# Swapping side chains on a two-helix binder for a DUF469 domain-containing protein

The target is a DUF469 domain-containing protein from Pseudomonadota.

Target sequence: MAKQQRSRRLRKKLHIDEFQELGFSIAWRFAEGTPEEQLDKTVDALIDEVIEPNGLAFDGSGYLAWEGLICLQQTGKCTDEHRELVRKWLNDKQLQDVQVSELFDVWWD

Starting binder, the first working design: DEEDRIEFRFMARMAERLIDRLRRLLDSGDGDEHQIRIVIFLLIRLLKRYIELAEEVERRRRAQ

Predicted complex (target, then binder):
């Protein structure tokens, strides 16, 4: 008995198989006393210098301790190269407690 | 309390960035349905984070 595969439309709607989306989370901390303006500038720079040029999307929040999600703008999978690029950028900005997660399924993990 | 207020403000700023992304997708005609769905997904995640923080703040206030 042949195993029947879900239709392409359904696989796309459910974000499974070839439509799986992988992303990763990041976290960091600003030093105590960092002005709020510098927090905004750093987040804007992350988006302008790393996120947008690499076709990524970012959603994050915090005050001094920040965390967020990175995924692709298009259907697809973030890569370990994306993870290392972001890690390097965050470290280069001298942010504290930088953490970059393993890849995970954005929709189902 | 002041740190909480600042954190809420940064959430609002992040929402503005995501809304601006959505507007660019709609204006440029480059955005397909999936790109729009991603932005909406991220806005929903941010709202959930906002609600969680608000609930935590309320719990702390009650404990005083």
């Amino acid at each position: 008995m042949a195993k029947q595969q879900r239709s392409r439309r359904l696989r796309k709607k459910l974000h499974i198989d070839e439509f799986q989306e992988l992303g990763f989370s990041i976290a960091w901390r600003f030093a105590e006393g960092t002005p709020e303006e510098q927090l905004d500038k750093t987040v804007d720079a992350l988006i302008d210098e790393v996120i947008e040029p690499n076709g990524l999307a970012f959603d994050g929040s915090g005050y001094l301790a920040w965390e967020g999600l990175i995924c692709l703008q298009q259907t697809g999978k973030c890569t370990d190269e994306h993870r290392e690029l972001v890690r390097k950028w965050l470290n280069d900005k001298q942010l504290q407690d930088v953490q970059v997660s393993e890849l995970f399924d954005v929709w189902w993990d | 309390d002041e740190e909480d207020r600042i954190e809420f403000r940064f959430m609002a700023r992040m929402a503005e960035r995501l809304i601006d992304r959505l507007r660019r997708l709609l204006d440029s005609g480059d955005g397909d349905e999936h790109q729009i769905r991603i932005v909406i997904f991220l806005l929903i995640r941010l709202l959930k984070r906002y609600i969680e923080l608000a609930e935590e703040v309320e719990r702390r206030r009650r404990a005083q």

Nothing here was measured in a lab: the structures and every effect on binding are computed by a model.

## 1. M11E + F41L + L46M

Q: Would M11E + F41L + L46M strengthen how the binder is predicted to grip the target?

A: No, the predicted grip weakens, and the working design stays as it is. On the binder's helix 1, M11 packs against target S61, and E11 hardly reaches it. On helix 2, F41 lies against target V106 and W107, while the smaller L41 keeps only W107. M46, like L46 before it, makes only marginal contact. Nearby, binder R49 loses its salt bridge to target E67. That lost charge pairing may contribute, but three swaps arrive together and none can be singled out.

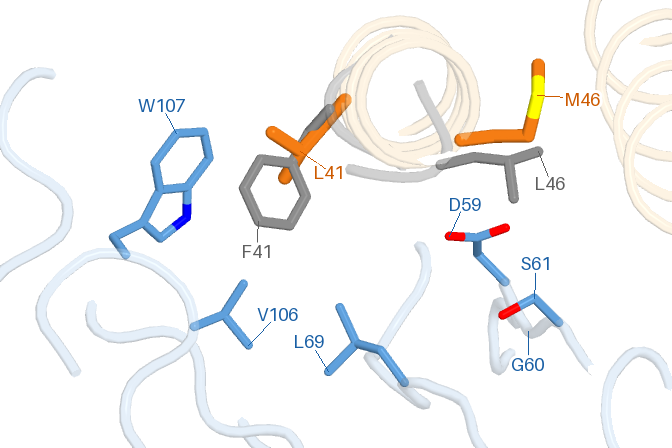
Close-up of F41L and L46M, with the old side chains in gray, the new ones in orange and target residues D59, G60, S61, L69, V106 and W107 in blue. The close-ups each come from a single predicted structure, whose polar contacts are dashed; a bond that most other predictions lack is treated as absent in the text.

## 2. E3W + H34V + L42N

Q: What is the predicted net effect on binding when the working design takes on E3W + H34V + L42N?

A: A large net loss, so none of the three is kept. In the working design, E3 on helix 1 packs against target Y63. At the start of helix 2, H34 hydrogen-bonds to target E21 and to the backbone of T75, and L42 further along covers target A57, D59 and C71. The model finds no placement of the variant it trusts, so there are no new contacts to read. Valine cannot replace histidine's side-chain hydrogen bonds, which may be part of the problem.

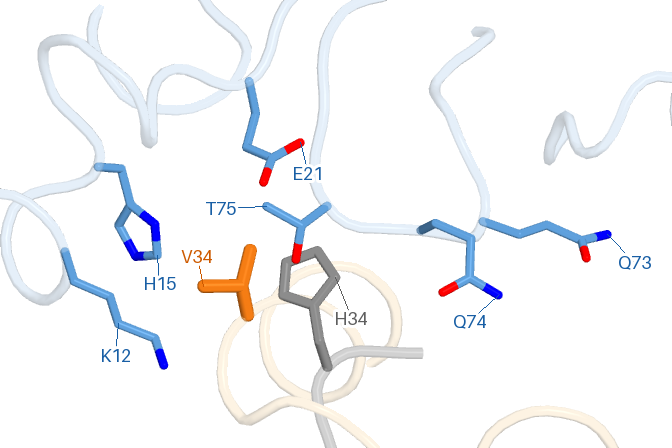
Close-up of H34V, with target residues K12, H15, E21, Q73, Q74 and T75.

## 3. I6L + R21K + L42W

Q: How should the I6L + R21K + L42W variant be ranked against the working design in predicted binding?

A: Far below it, and the working design is unchanged. Before the swaps, I6 on helix 1 packs against target E36 and Y63, R21 near that helix's end hydrogen-bonds to target Q73, and L42 on helix 2 sits against A57, D59 and C71. Again the model offers no reliable placement. Tryptophan is much bulkier than leucine and may not fit at 42, but the bundle leaves that unproven.

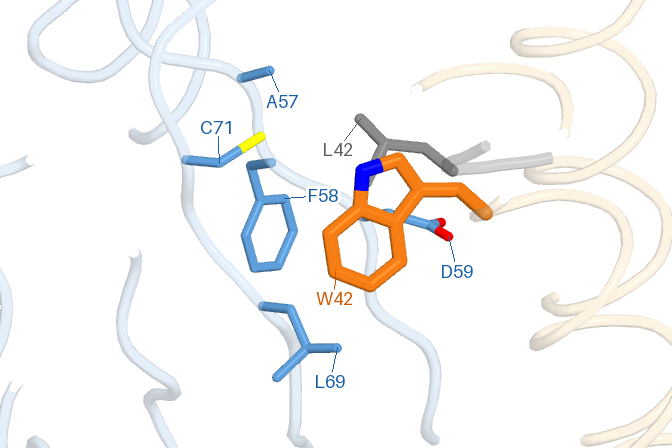
Close-up of L42W, with target residues A57, F58, D59, L69 and C71.

## 4. L42N

Q: Would L42N alone strengthen the binder's predicted grip on the target?

A: No, the grip is predicted to weaken, and L42 stays. This step isolates one position on helix 2. L42 packs against target A57, D59 and C71, and N42 keeps only D59. Asparagine is polar, so it is probably a poor partner for the apolar part of this surface. Binder R49 also loses its salt bridge to target E67, although it gains a hydrogen bond to the backbone of D59.

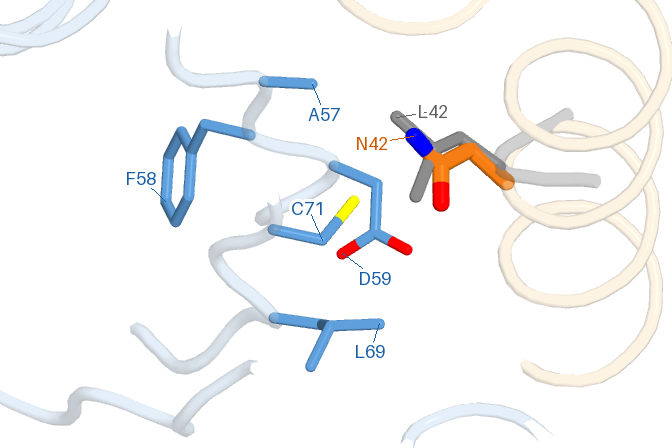
Close-up of L42N, with target residues A57, F58, D59, L69 and C71.

## 5. L42Y + L46K

Q: What is the predicted net effect on binding when L42Y + L46K goes into the working design?

A: A net loss, and neither swap is carried forward. Both residues are on helix 2. Y42 makes only slight contact with target D59, where L42 also covers A57 and C71. K46 does better than L46 locally, forming a salt bridge with target D59 and packing against S61. The whole binder shifts, however, and E3 loses its contact with target Y63. The new charge pairing does not make up for the rest, perhaps because tyrosine is larger and more polar than leucine.

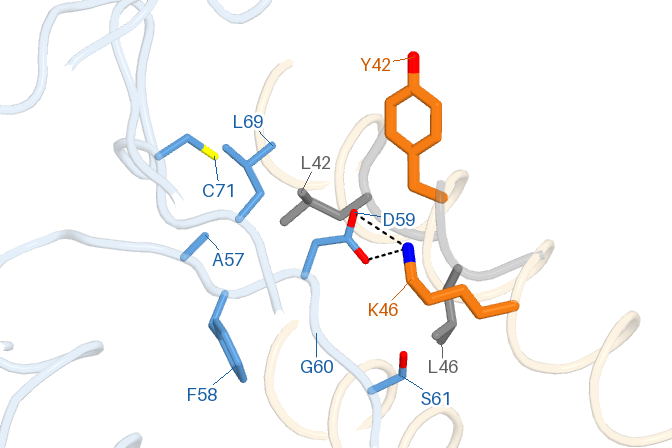
Close-up of L42Y and L46K, with target residues A57, F58, D59, G60, S61, L69 and C71.

## 6. Q35N + L42A + R45K

Q: How should the Q35N + L42A + R45K variant be ranked against the working design in predicted binding?

A: Far below it, so the working design stands. All three positions are on helix 2. Q35 packs against target Q74, L42 against A57, D59 and C71, and R45 pairs its charge with target D59 while lying along L69. The variant has no placement the model trusts. Alanine is much smaller than leucine and would leave less apolar surface at 42, a plausible part of the loss, though the swaps are not separated.

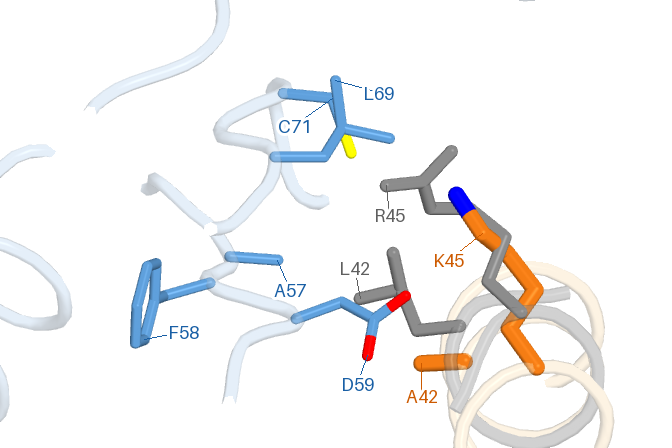
Close-up of L42A and R45K, with target residues A57, F58, D59, L69 and C71.

## 7. R49K + L53F

Q: Would R49K + L53F strengthen how the binder is predicted to grip the target?

A: Yes, predicted binding improves, and both swaps join the working design. Late in helix 2, K49 keeps the positive charge of R49, with its salt bridge to target E67 and hydrogen bond to S61. Position 53 touches no target residue before or after. Binder R45 gains a salt bridge to target E67 and a hydrogen bond to the backbone of D59. Those additions may explain the gain, but which swap brings them is unclear.

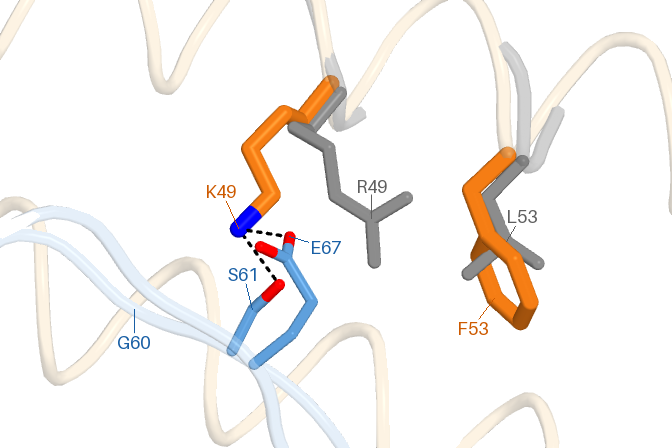
Close-up of R49K and L53F, with target residues G60, S61 and E67.

## 8. L18Y + F41V + R45K

Q: What is the predicted net effect on binding when the working design is altered to give L18Y + F41V + R45K?

A: A large net loss, and all three are dropped. L18 on helix 1 only grazes target F58 and D59. On helix 2, F41 packs against target V106 and W107, and R45 pairs with both D59 and E67. No confident placement emerges. Valine is smaller than phenylalanine and lacks its aromatic ring, so it may cover V106 and W107 poorly, but the other two swaps could matter as much.

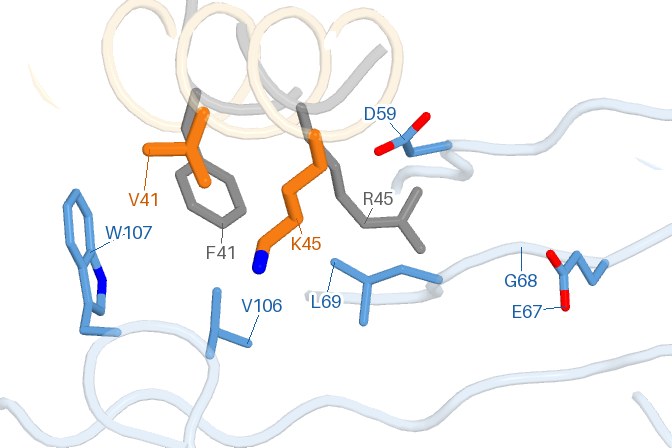
Close-up of F41V and R45K, with target residues D59, E67, G68, L69, V106 and W107.

## 9. E7D

Q: How should the E7D variant be ranked against the working design in predicted binding?

A: Far below it, so E7 remains. This helix 1 residue packs against target G62. D7 has the same charge on a shorter side chain; it gives up G62 and hydrogen-bonds to the backbone of target Y63 instead. Elsewhere, binder R13 loses its salt bridge to target D44, and L42 loses C71. Since the charge is unchanged, the shorter reach is the likelier culprit.

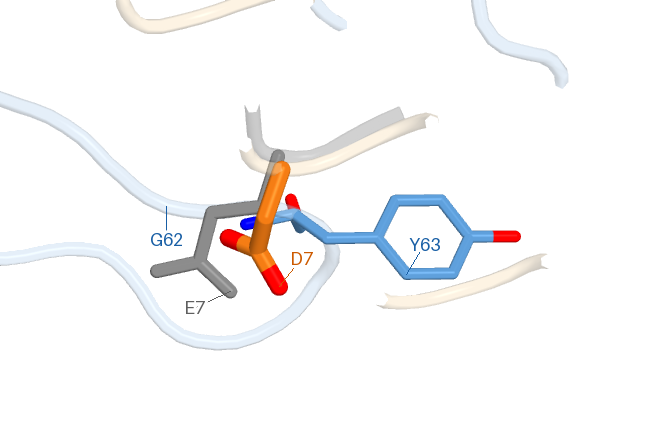
Close-up of E7D, with target residues G62 and Y63.

## 10. L42I

Q: Would L42I strengthen the binder's predicted grip on the target?

A: No, the predicted grip weakens, and L42 is retained. Isoleucine is as apolar as leucine and, from the same place on helix 2, packs against the same target residues, D59 and C71. The contacts at 42 therefore do not explain the result. The losses lie elsewhere: binder R17 no longer pairs with target D40, and R45 drops its hydrogen bond to the backbone of D59. The weaker charge pairing may account for some of the drop.

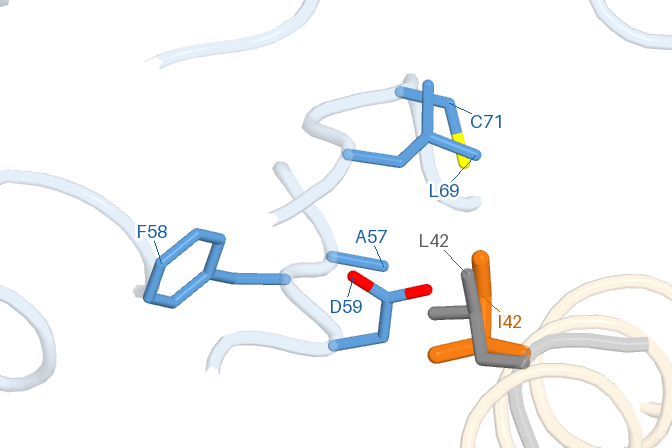
Close-up of L42I, with target residues A57, F58, D59, L69 and C71.

## 11. R17K + L18Y

Q: What is the predicted net effect on binding when R17K + L18Y goes into the working design?

A: A large net loss, and neither swap is kept. On helix 1, R17 forms salt bridges with target D40 and D44 and packs against V43. K17 holds on to D44 only and touches I47. Y18 actually gains contact, packing against target F58 and D59 and hydrogen-bonding to their backbone. Even so, the variant falls well behind, possibly because one acidic partner of position 17 is lost.

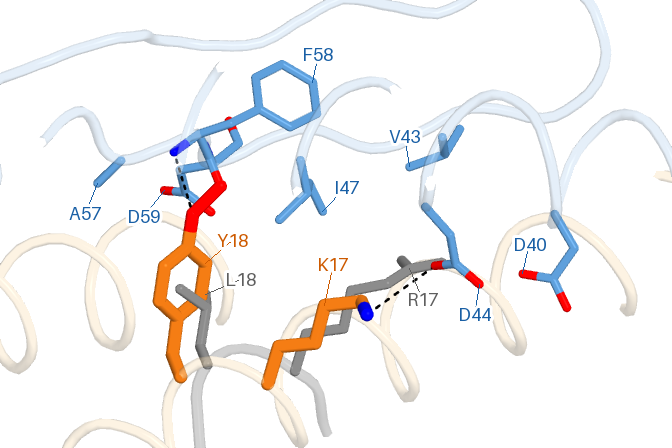
Close-up of R17K and L18Y, with target residues D40, V43, D44, I47, A57, F58 and D59.

## 12. R9H + R13A + I38L

Q: How should the R9H + R13A + I38L variant be ranked against the working design in predicted binding?

A: Far below it, and the working design is unchanged. On helix 1, R9 pairs with target E36 and R13 with D40 and D44. H9 hardly meets E36, and A13 touches nothing. On helix 2, L38 packs more firmly than I38 did, against target C71, Q73 and W107. The likely reason for the loss is the missing positive charge opposite an acidic stretch of the target, which the better contact at 38 does not offset.

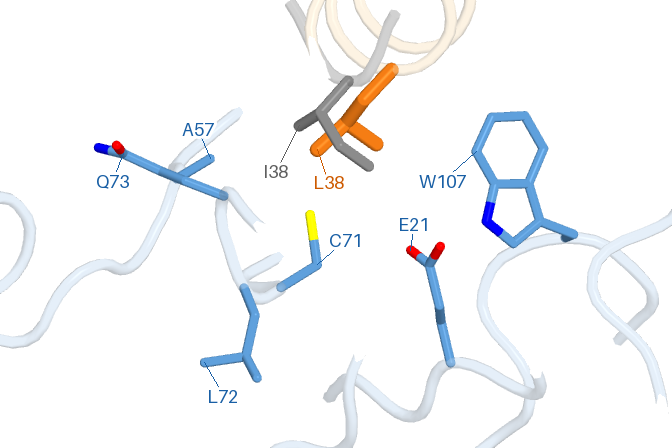
Close-up of I38L, with target residues E21, A57, C71, L72, Q73 and W107.

## 13. F10L

Q: Would F10L strengthen how the binder is predicted to grip the target?

A: Yes, predicted binding improves, and L10 enters the working design. F10 on helix 1 packs against target E36, L39, D40 and W66. The smaller L10 gives up E36 but keeps the other three. Binder E2 also no longer sits close to target E36, and easing that clash of like charges may help. There are costs too, since K49 loses its hydrogen bond to target S61.

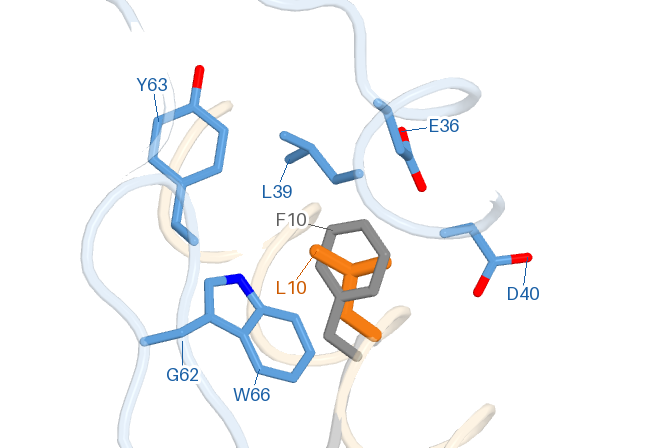
Close-up of F10L, with target residues E36, L39, D40, G62, Y63 and W66.

## 14. E3F + Q35H

Q: What is the predicted net effect on binding when the working design is altered to give E3F + Q35H?

A: About none, so the working design keeps E3 and Q35. F3, on helix 1, packs against target Y63 just as E3 does. H35, on helix 2, keeps target Q73 but loses Q74. Around them, binder H34 gains a hydrogen bond to the backbone of Q73 while R21 loses its own bond to Q73. Gains and losses seem to roughly cancel.

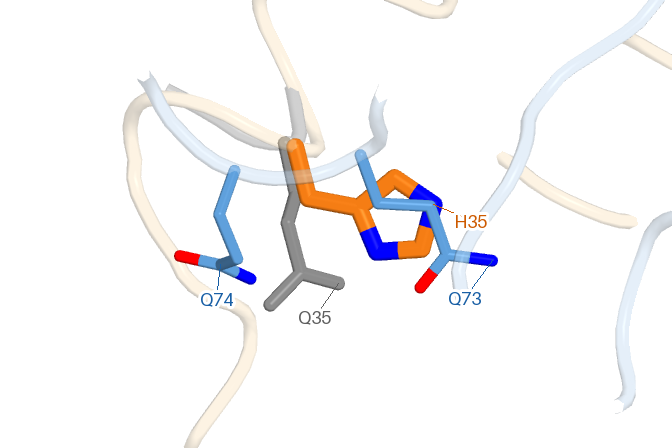
Close-up of Q35H, with target residues Q73 and Q74.

## 15. E3P + E7Q + R37L

Q: How should the E3P + E7Q + R37L variant be ranked against the working design in predicted binding?

A: Above it, and all three swaps are carried forward. Near the start of helix 1, P3 still packs against target Y63. Q7, as long as glutamate but uncharged, keeps G62 and loses Y63. On helix 2, R37 only grazes target H15 and W107, whereas L37 packs against W107. An apolar side chain beside that aromatic ring is a reasonable source of the gain, though the three swaps are not tested apart.

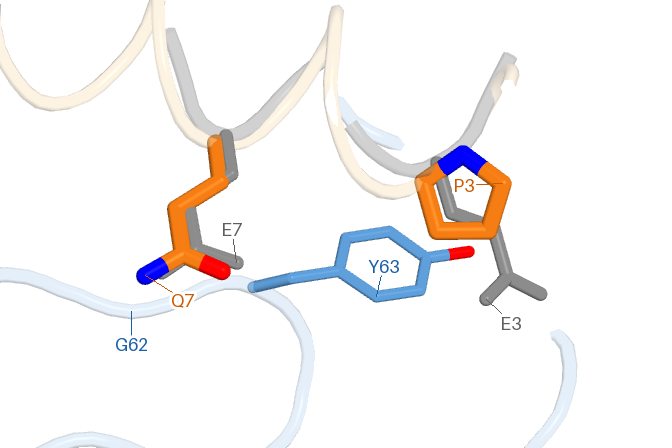
Close-up of E3P and E7Q, with target residues G62 and Y63.

## 16. I44E

Q: Would I44E strengthen the binder's predicted grip on the target?

A: No, the grip is predicted to be far weaker, and I44 stays. This helix 2 residue touches no target residue, so contacts cannot explain the drop, and the model has no trusted placement for the variant. Perhaps a charge in place of an apolar side chain upsets the binder itself.

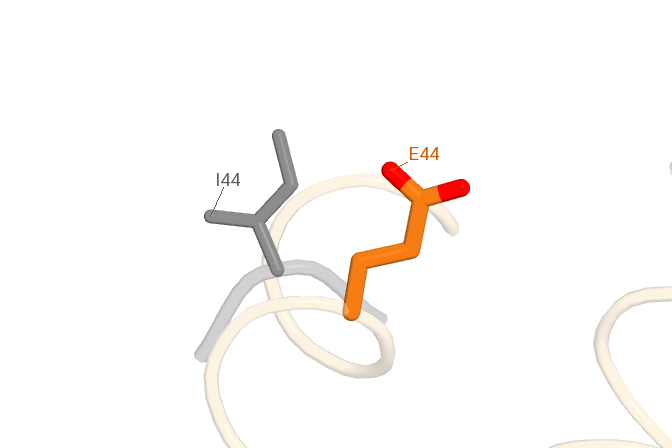
Close-up of I44E, with the variant laid onto the earlier design's pose and no target residue close enough to be drawn.

## 17. D30E

Q: What is the predicted net effect on binding when D30E goes into the working design?

A: Essentially none, so D30 is kept. The residue sits in the loop between the binder's helices, away from the target, and E30 makes no contact either. Both side chains are acidic, which fits the flat result.

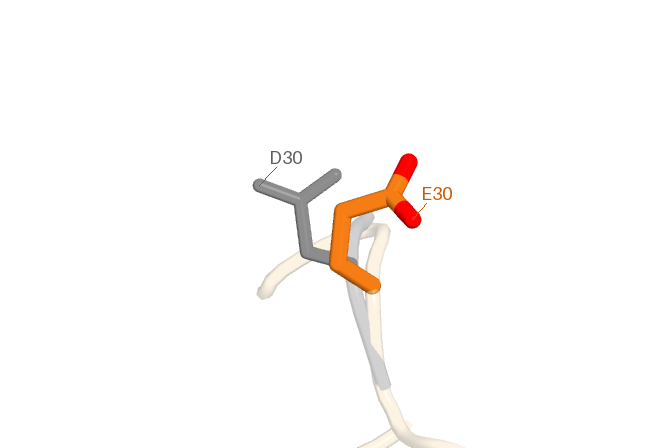
Close-up of D30E, with no target residue close enough to be drawn.

## The design that comes out on top

The best design is the starting binder plus E3P, E7Q, F10L, R37L, R49K and L53F. It is predicted to bind far better than the start.

Final binder: DEPDRIQFRLMARMAERLIDRLRRLLDSGDGDEHQILIVIFLLIRLLKKYIEFAEEVERRRRAQ

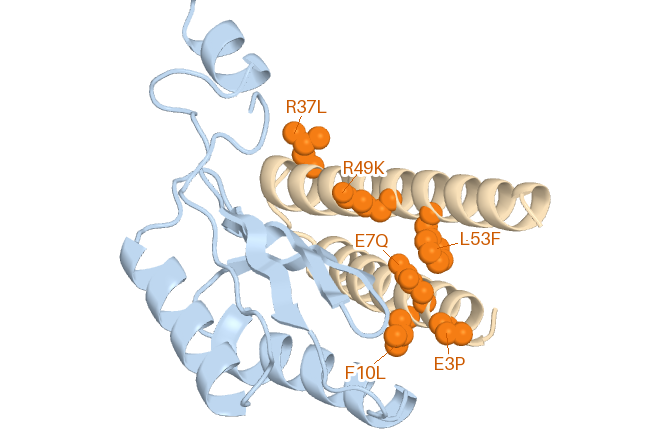
The whole final complex, with the target in pale blue, the binder in pale orange and the side chains that differ from the start as orange spheres.

## What this target wants from a binder

The predictions favor positive charge on helix 1 facing the target's acidic E36, D40 and D44. Binder R9, R13 and R17 fill that role, and the variants that weaken it fall far behind, though always with other swaps present. On helix 2, R45 pairs with target D59 and E67, and both bundles containing R45K do badly. At 49, lysine serves well opposite E67.

Apolar contacts matter alongside the charges. Leucine is the best choice seen at 42: asparagine and isoleucine each lose on their own, and tryptophan, tyrosine and alanine lose in company. Leucine beats phenylalanine at 10, against target L39 and W66. Near target V106 and W107, the predictions favor keeping F41, and L37 looks helpful, but neither is tested alone.

Length counts at 7, where shortening glutamate to aspartate is costly, while the equally long glutamine sits in a winning bundle. Position 3 seems tolerant, since glutamate, phenylalanine and proline all pack against target Y63.

The predictions advise against a charge at 44, even though it is away from the target, and give no support for tyrosine at 18, which appears only in losing bundles. They also caution against counting contacts: I42 keeps its neighbors and Y18 gains some, yet both variants rank lower.